Biochemist: The target is a ketosteroid isomerase-like protein from Acetobacteraceae.

Target sequence: MSNLPIPAADAATRAEILDWLDRFAACVREVDFRSAYPFWHDDIVIFGTYQELVRSRLAWTDTQWSNVWPRTKEFRFDLANTEVLASADGAMAVAVTPWTSIGWNPDGSEFDRPGRATIVLQKQPDGRWVGVHSHMSLGRGVPQDSHGNRPVKAR

Starting binder: MDFFADFTKEELEEIKQDANQAFSEMLRFIEENGPAGDEEADEMFDAIFAAHQEFREMMEELMEAADQ

A model of the two together, with the target as the first chain:
Amino acid sequence: MSNLPIPAADAATRAEILDWLDRFAACVREVDFRSAYPFWHDDIVIFGTYQELVRSRLAWTDTQWSNVWPRTKEFRFDLANTEVLASADGAMAVAVTPWTSIGWNPDGSEFDRPGRATIVLQKQPDGRWVGVHSHMSLGRGVPQDSHGNRPVKAR
Amino acid sequence: MDFFADFTKEELEEIKQDANQAFSEMLRFIEENGPAGDEEADEMFDAIFAAHQEFREMMEELMEAADQ
Repeated sequence: MSNLPIPAADAATRAEILDWLDRFAACVREVDFRSAYPFWHDDIVIFGTYQELVRSRLAWTDTQWSNVWPRTKEFRFDLANTEVLASADGAMAVAVTPWTSIGWNPDGSEFDRPGRATIVLQKQPDGRWVGVHSHMSLGRGVPQDSHGNRPVKAR
Repeated sequence: MDFFADFTKEELEEIKQDANQAFSEMLRFIEENGPAGDEEADEMFDAIFAAHQEFREMMEELMEAADQ
């Protein structure tokens, strides 16, 4: 007996998901909550670092985004090493993606702050991809706290 | 801000959570019911989103003061 093949996304779907990741990461780098907000479904279910489970998009911005994005910099998904899976009809996708960022120590010195994420996306009737689940974690040995203070982007 | 001077940190957290629920419902309503590309709906969404960010900042200051 053998397993079915891993349902890797076709090239078009993979390209759409990598583009989505790149555009969302740009919002993180800019600390741009307003532009990032429509990337995600309002009923998202997420594992956050301050709570076991977050069930509201706005609550997620209030707890996770506001406590992390201003305190770090240079968030980027490692697109070359990202795996994208998709459902047979192409309506759901999963990105398994390493990422990097830079943190600050209390004395202002910088440290590498890599991590990884699993992001589940659903294709909307209008063709947009919207995140419906995210699970992010830091790499082994990376400090939990970062001490930056970049401003949230004003509209 | 005199209105909030007597609230404990726990009471401020409850106020914050209740207000966030209301903000979330308003944003969802506009997102679900606003015509795509409608300028007025987009402006309303932006204004409510900005008001939430200002509210969050105010609540953080009040909770920080209550810890002292």

Structural biologist: Every structure and outcome here is computed, and none has been tested experimentally.

Biochemist: The first round makes F49L and Q53N in binder helix 2. Phe49 rests on target Phe33, Arg34 and Tyr37, while Gln53 grazes Phe33 and Val152. What happens?

Structural biologist: The pair is predicted to bind worse, with no reliable pose. Leucine may cover that patch less well than a ring, though either swap could be responsible.

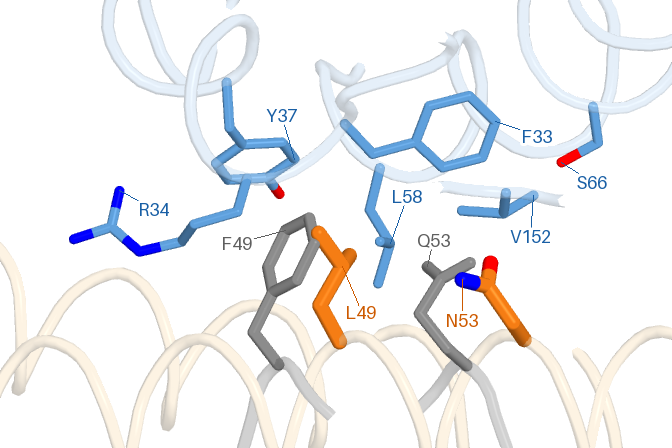
F49L and Q53N near target Phe33, Arg34 and Tyr37, with old side chains gray, new ones orange and target residues blue. Only one of the repeated predictions is pictured each time, with dashes for its possible hydrogen bonds; some don't hold up in repeat predictions, and the text doesn't count them.

Biochemist: What about G34F and D46M? The binder's loop Gly34 has no stable contact, and Asp46 in helix 2 forms salt bridges with target Arg34 and Arg155.

Structural biologist: The calculation favors them, making this the current lead. The pose shifts: Phe34 hydrogen-bonds to target Arg34 through backbone, Met46 meets Phe33, and binder Asp42 now pairs with Arg34, perhaps replacing Asp46.

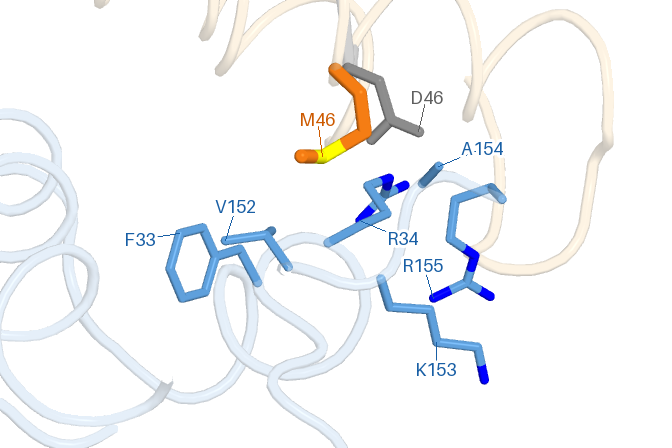
D46M near target Phe33, Arg34 and Arg155, with the old binder overlaid on the new pose.

Biochemist: Next come S24A and E60D. Ser24 in helix 1 brushes target Asp42 and Leu58; Glu60 in helix 2 has no steady partner.

Structural biologist: These are expected to enhance affinity, and both carry forward. Ala24 packs against Leu58, while Asp60 stays unengaged. Alanine plausibly suits both the helix and its greasy neighbor, though its effect isn't isolated.

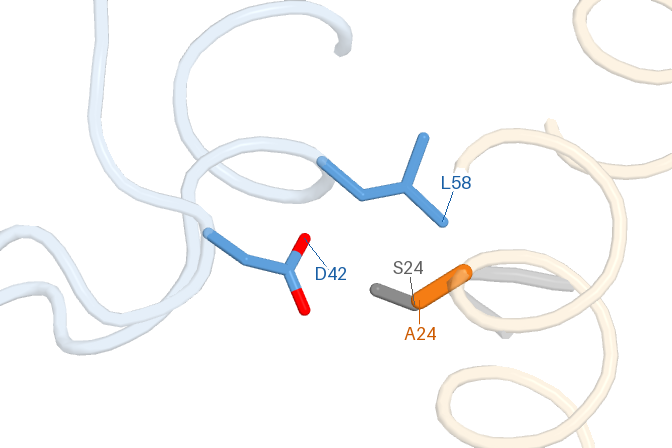
S24A beside target Asp42 and Leu58.

Biochemist: And N20L with Q53M? Asn20 in helix 1 skims target Leu58, and Gln53 now hydrogen-bonds to target Asp62 and Ser66.

Structural biologist: They are expected to hurt, so the current lead stays. Leu20 still only skims Leu58. Methionine cannot reproduce the amide's hydrogen bonds, which may explain the loss.

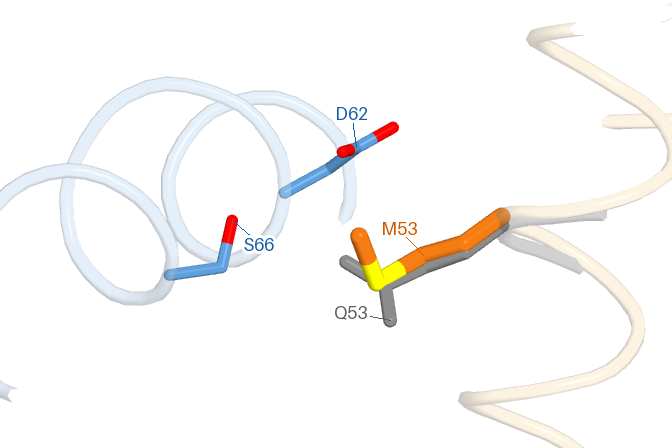
Q53M beside target Asp62 and Ser66.

Biochemist: How do I30Y and F45L fare? Ile30 in helix 1 lightly touches target Arg34; Phe45 in helix 2 lies against Arg34 and Tyr37.

Structural biologist: They are strongly disfavored by the calculation, and no dependable pose emerges. Losing a flat ring against arginine and tyrosine could be costly, as could extra bulk at position 30.

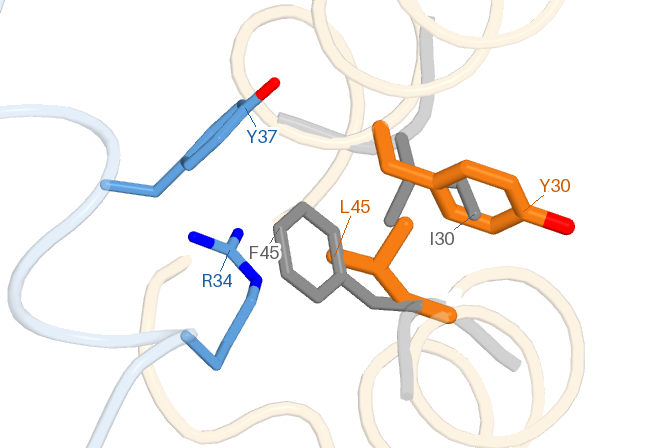
F45L and I30Y overlaid on the earlier pose, near target Arg34 and Tyr37.

Biochemist: Take A36Y and H52T. Loop Ala36 grazes target Arg34 and Ser35. His52 in helix 2 contacts target Leu58 and hydrogen-bonds to Asp62.

Structural biologist: This variant is predicted to bind far worse. Tyr36 adds packing and hydrogen bonds with Ser35 and Arg155, but Thr52 keeps only Leu58, and binder residues 34 and 53 each lose a hydrogen bond. The new contacts apparently don't compensate.

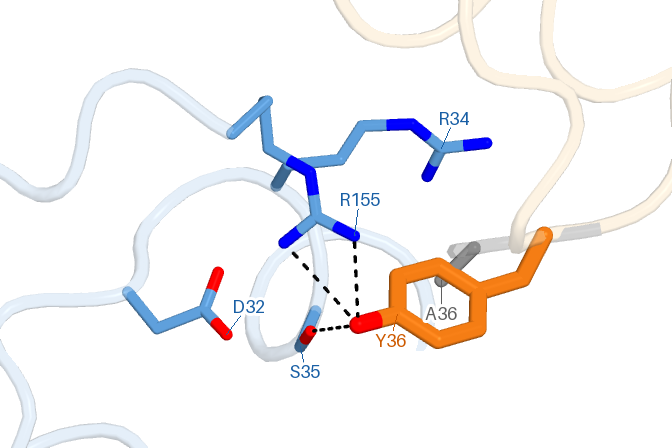
A36Y among target Arg34, Ser35 and Arg155.

Biochemist: What of L27W with A36V? Leu27 in helix 1 sits on target Tyr37, and Ala36 has those same faint contacts.

Structural biologist: They are expected to reduce affinity sharply. Trp27 adds target Leu58, and Val36 packs on Arg34, Ser35 and Pro38, yet binder Phe49 loses Leu58 and Asp62. The added bulk may displace helix 2.

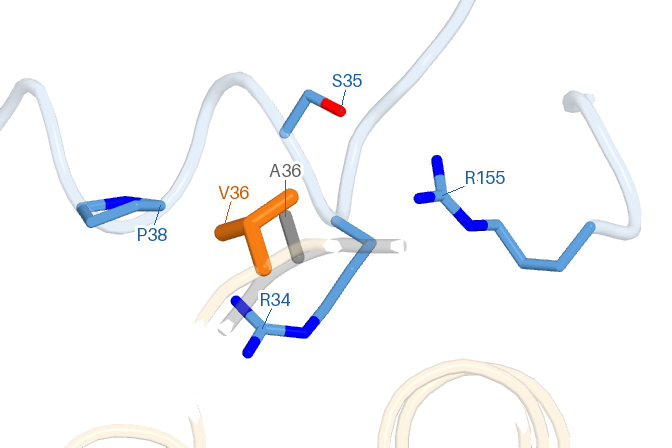
A36V near target Arg34, Ser35 and Pro38.

Biochemist: Then I30T and E31D, in helix 1? Ile30 brushes target Arg34; Glu31 touches Pro38 and forms a salt bridge with Arg57.

Structural biologist: Predicted binding is about unchanged, so neither is kept. Thr30 remains peripheral. Asp31 holds both partners and adds target Arg34 and Tyr37, suggesting the shorter acid can do the same job.

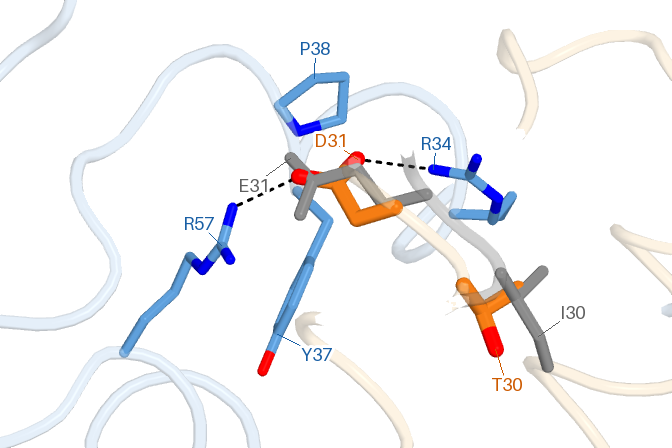
E31D and I30T near target Arg34, Tyr37, Pro38 and Arg57.

Biochemist: How about D42H and E43R in helix 2? Binder Asp42 pairs with target Arg34 and Arg155, which Glu43 also just reaches.

Structural biologist: The calculation heavily disfavors them and yields no trustworthy pose. Removing two acids and adding a positive charge beside arginines probably trades attraction for repulsion.

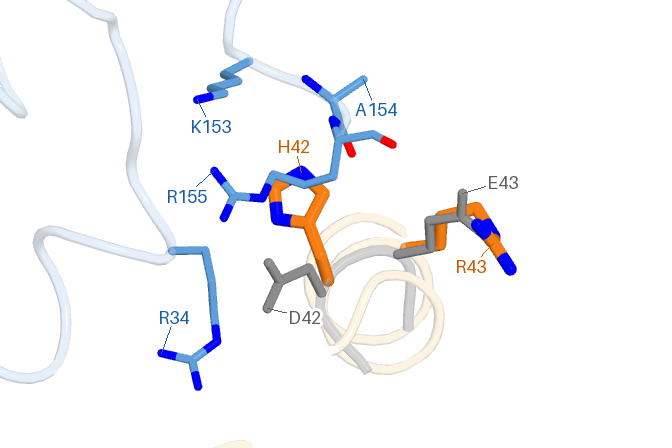
D42H and E43R overlaid on the earlier pose, near target Arg34 and Arg155.

Biochemist: Suppose E31D comes with E39R. Glu31 contacts target Pro38 and Arg57, while Glu39 in helix 2 has no lasting contact.

Structural biologist: The calculation is essentially indifferent, and the current lead stands. Asp31 again bridges target Arg34 and Arg57. Arg39 finds no partner, which may be why reversing that charge is tolerated.

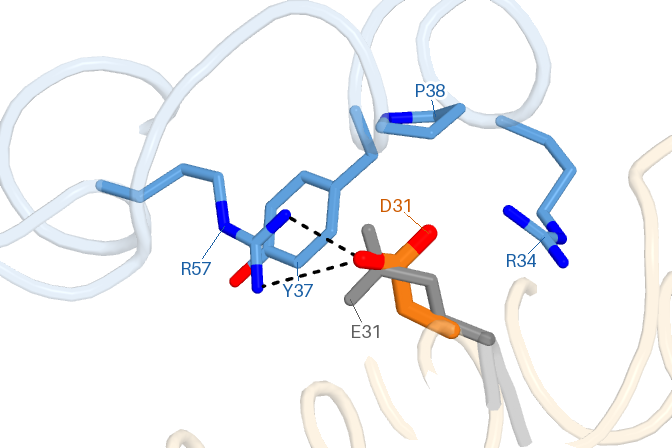
E31D near target Arg34, Tyr37, Pro38 and Arg57.

Biochemist: And A36H plus Q53N? Ala36 skims target Arg34 and Ser35, and Gln53 bonds to Asp62 and Ser66.

Structural biologist: They are expected to hurt considerably. His36 hydrogen-bonds to Ser35, but binder Asp42 loses its Arg155 salt bridge and Phe34 its backbone bond. Asn53 seems too short for glutamine's bonds. Every enlargement of Ala36 has accompanied a steep predicted loss, though always with another swap.

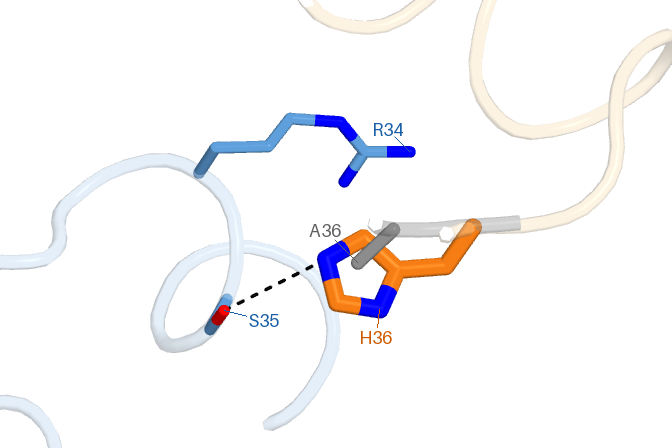
A36H beside target Arg34 and Ser35.

Biochemist: What do D42N and F45A do? Binder Asp42 bridges target Arg34 and Arg155; Phe45 covers Arg34 and Tyr37.

Structural biologist: The design is predicted to bind much worse, and its placement is uncertain. Both the charge and the ring facing Arg34 are gone, so I can't divide the blame.

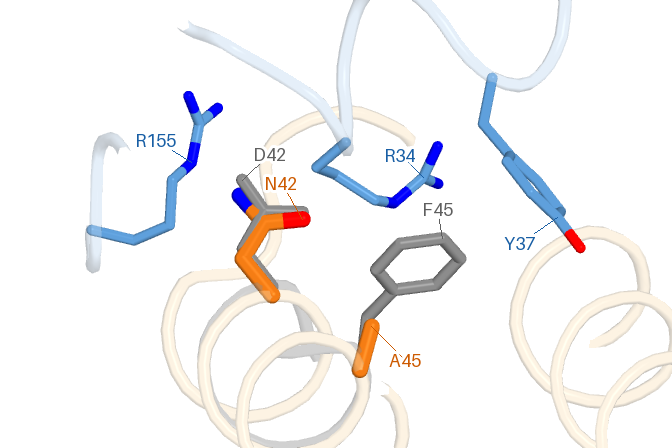
D42N and F45A overlaid on the earlier pose, near target Arg34, Tyr37 and Arg155.

Biochemist: Consider I30L and M46R. Ile30 grazes target Arg34, and Met46 leans on Phe33.

Structural biologist: A large drop in affinity is expected, with no credible pose. Arg46 would bring positive charge near target Arg34 and Arg155, a likelier cause than the conservative swap at 30.

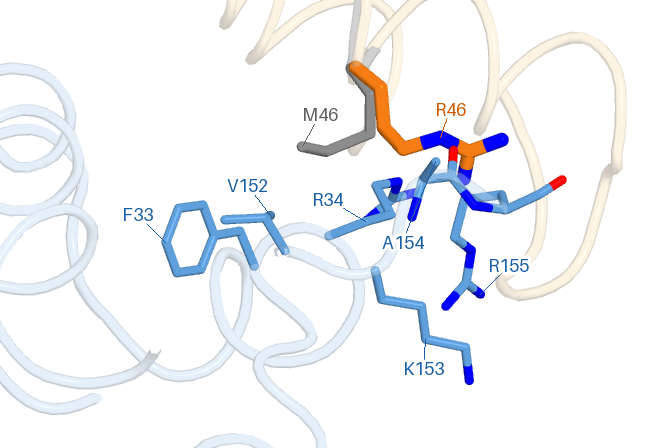
M46R overlaid on the earlier pose, near target Phe33, Arg34 and Arg155.

Biochemist: What about N20L with H52Y? Asn20 brushes target Leu58; His52 packs on Leu58 and Asp62, hydrogen-bonding to the latter.

Structural biologist: This pair is expected to help and becomes the current lead. Leu20 settles on target Leu58 and Ala59, and Tyr52 keeps the packing without the hydrogen bond. Better nonpolar coverage is a plausible reason, although Leu20 made little contact when paired with Q53M.

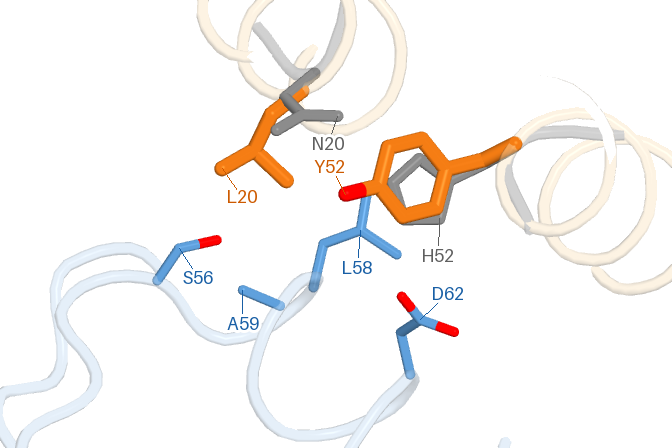
H52Y and N20L around target Leu58, Ala59 and Asp62.

Biochemist: And A24P with Q53R? Ala24 rests on target Leu58, and Gln53 bonds to Asp62 and Ser66.

Structural biologist: They are disfavored by the calculation and dropped. Arg53 gains a salt bridge with Asp62 but loses Ser66. Pro24 still touches Leu58, yet Leu20 loses its packing, perhaps because proline distorts helix 1.

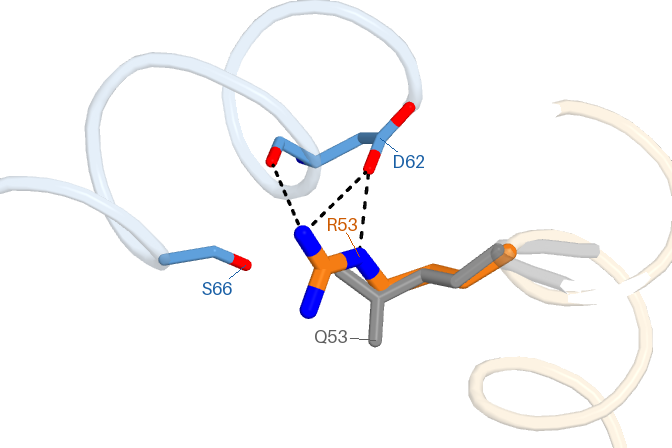
Q53R beside target Asp62 and Ser66.

Biochemist: How do P35L and F45L compare? Loop Pro35 just reaches target Arg34, and Phe45 lies on Arg34 and Tyr37.

Structural biologist: They are predicted to bind far worse, without a convincing pose. Every variant lacking Phe45 has fared this way, suggesting the ring matters, though losing proline could also loosen the loop.

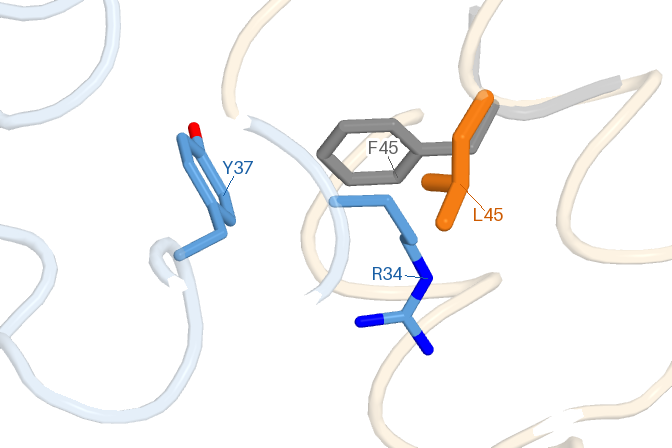
F45L overlaid on the earlier pose, near target Arg34 and Tyr37.

Biochemist: Which design comes out best overall?

Structural biologist: The one carrying G34F, D46M, S24A, E60D, N20L and H52Y. It is predicted to bind far better than the start, with a confidently modelled interface.

Final binder: MDFFADFTKEELEEIKQDALQAFAEMLRFIEENFPAGDEEADEMFMAIFAAYQEFREMMDELMEAADQ

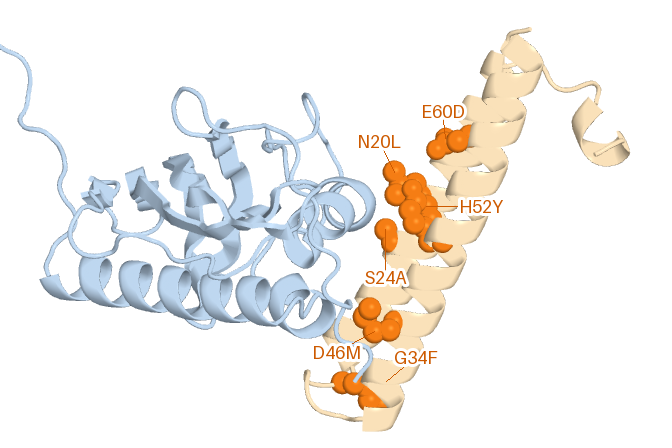
The final complex, with the target pale blue, the binder pale orange and side chains that differ from the start as orange spheres.

Biochemist: So what does this target want from a binder?

Structural biologist: The predictions favor nonpolar coverage of target Leu58 by binder Leu20, Ala24, Leu27, Phe49 and Tyr52, with Phe49 also reaching Phe33 and Phe45 lying on Arg34 and Tyr37.

Around that core, they favor complementary charges: an acid at binder position 42 for target Arg34 and Arg155, either acid at 31 for Arg57, and arginines at 28 and 56 for target Asp42 and Asp62. Binder Gln53 offers the reach and polarity to bond with both Asp62 and Ser66, while position 34 contributes a backbone bond.

Since the swaps came in pairs, individual effects remain inferences. Still, the predictions argue against shrinking the rings at 45 and 49, replacing Gln53, enlarging residues 27 or 36, putting proline at 24, or placing positive charge at 43 or 46 near the target's arginines.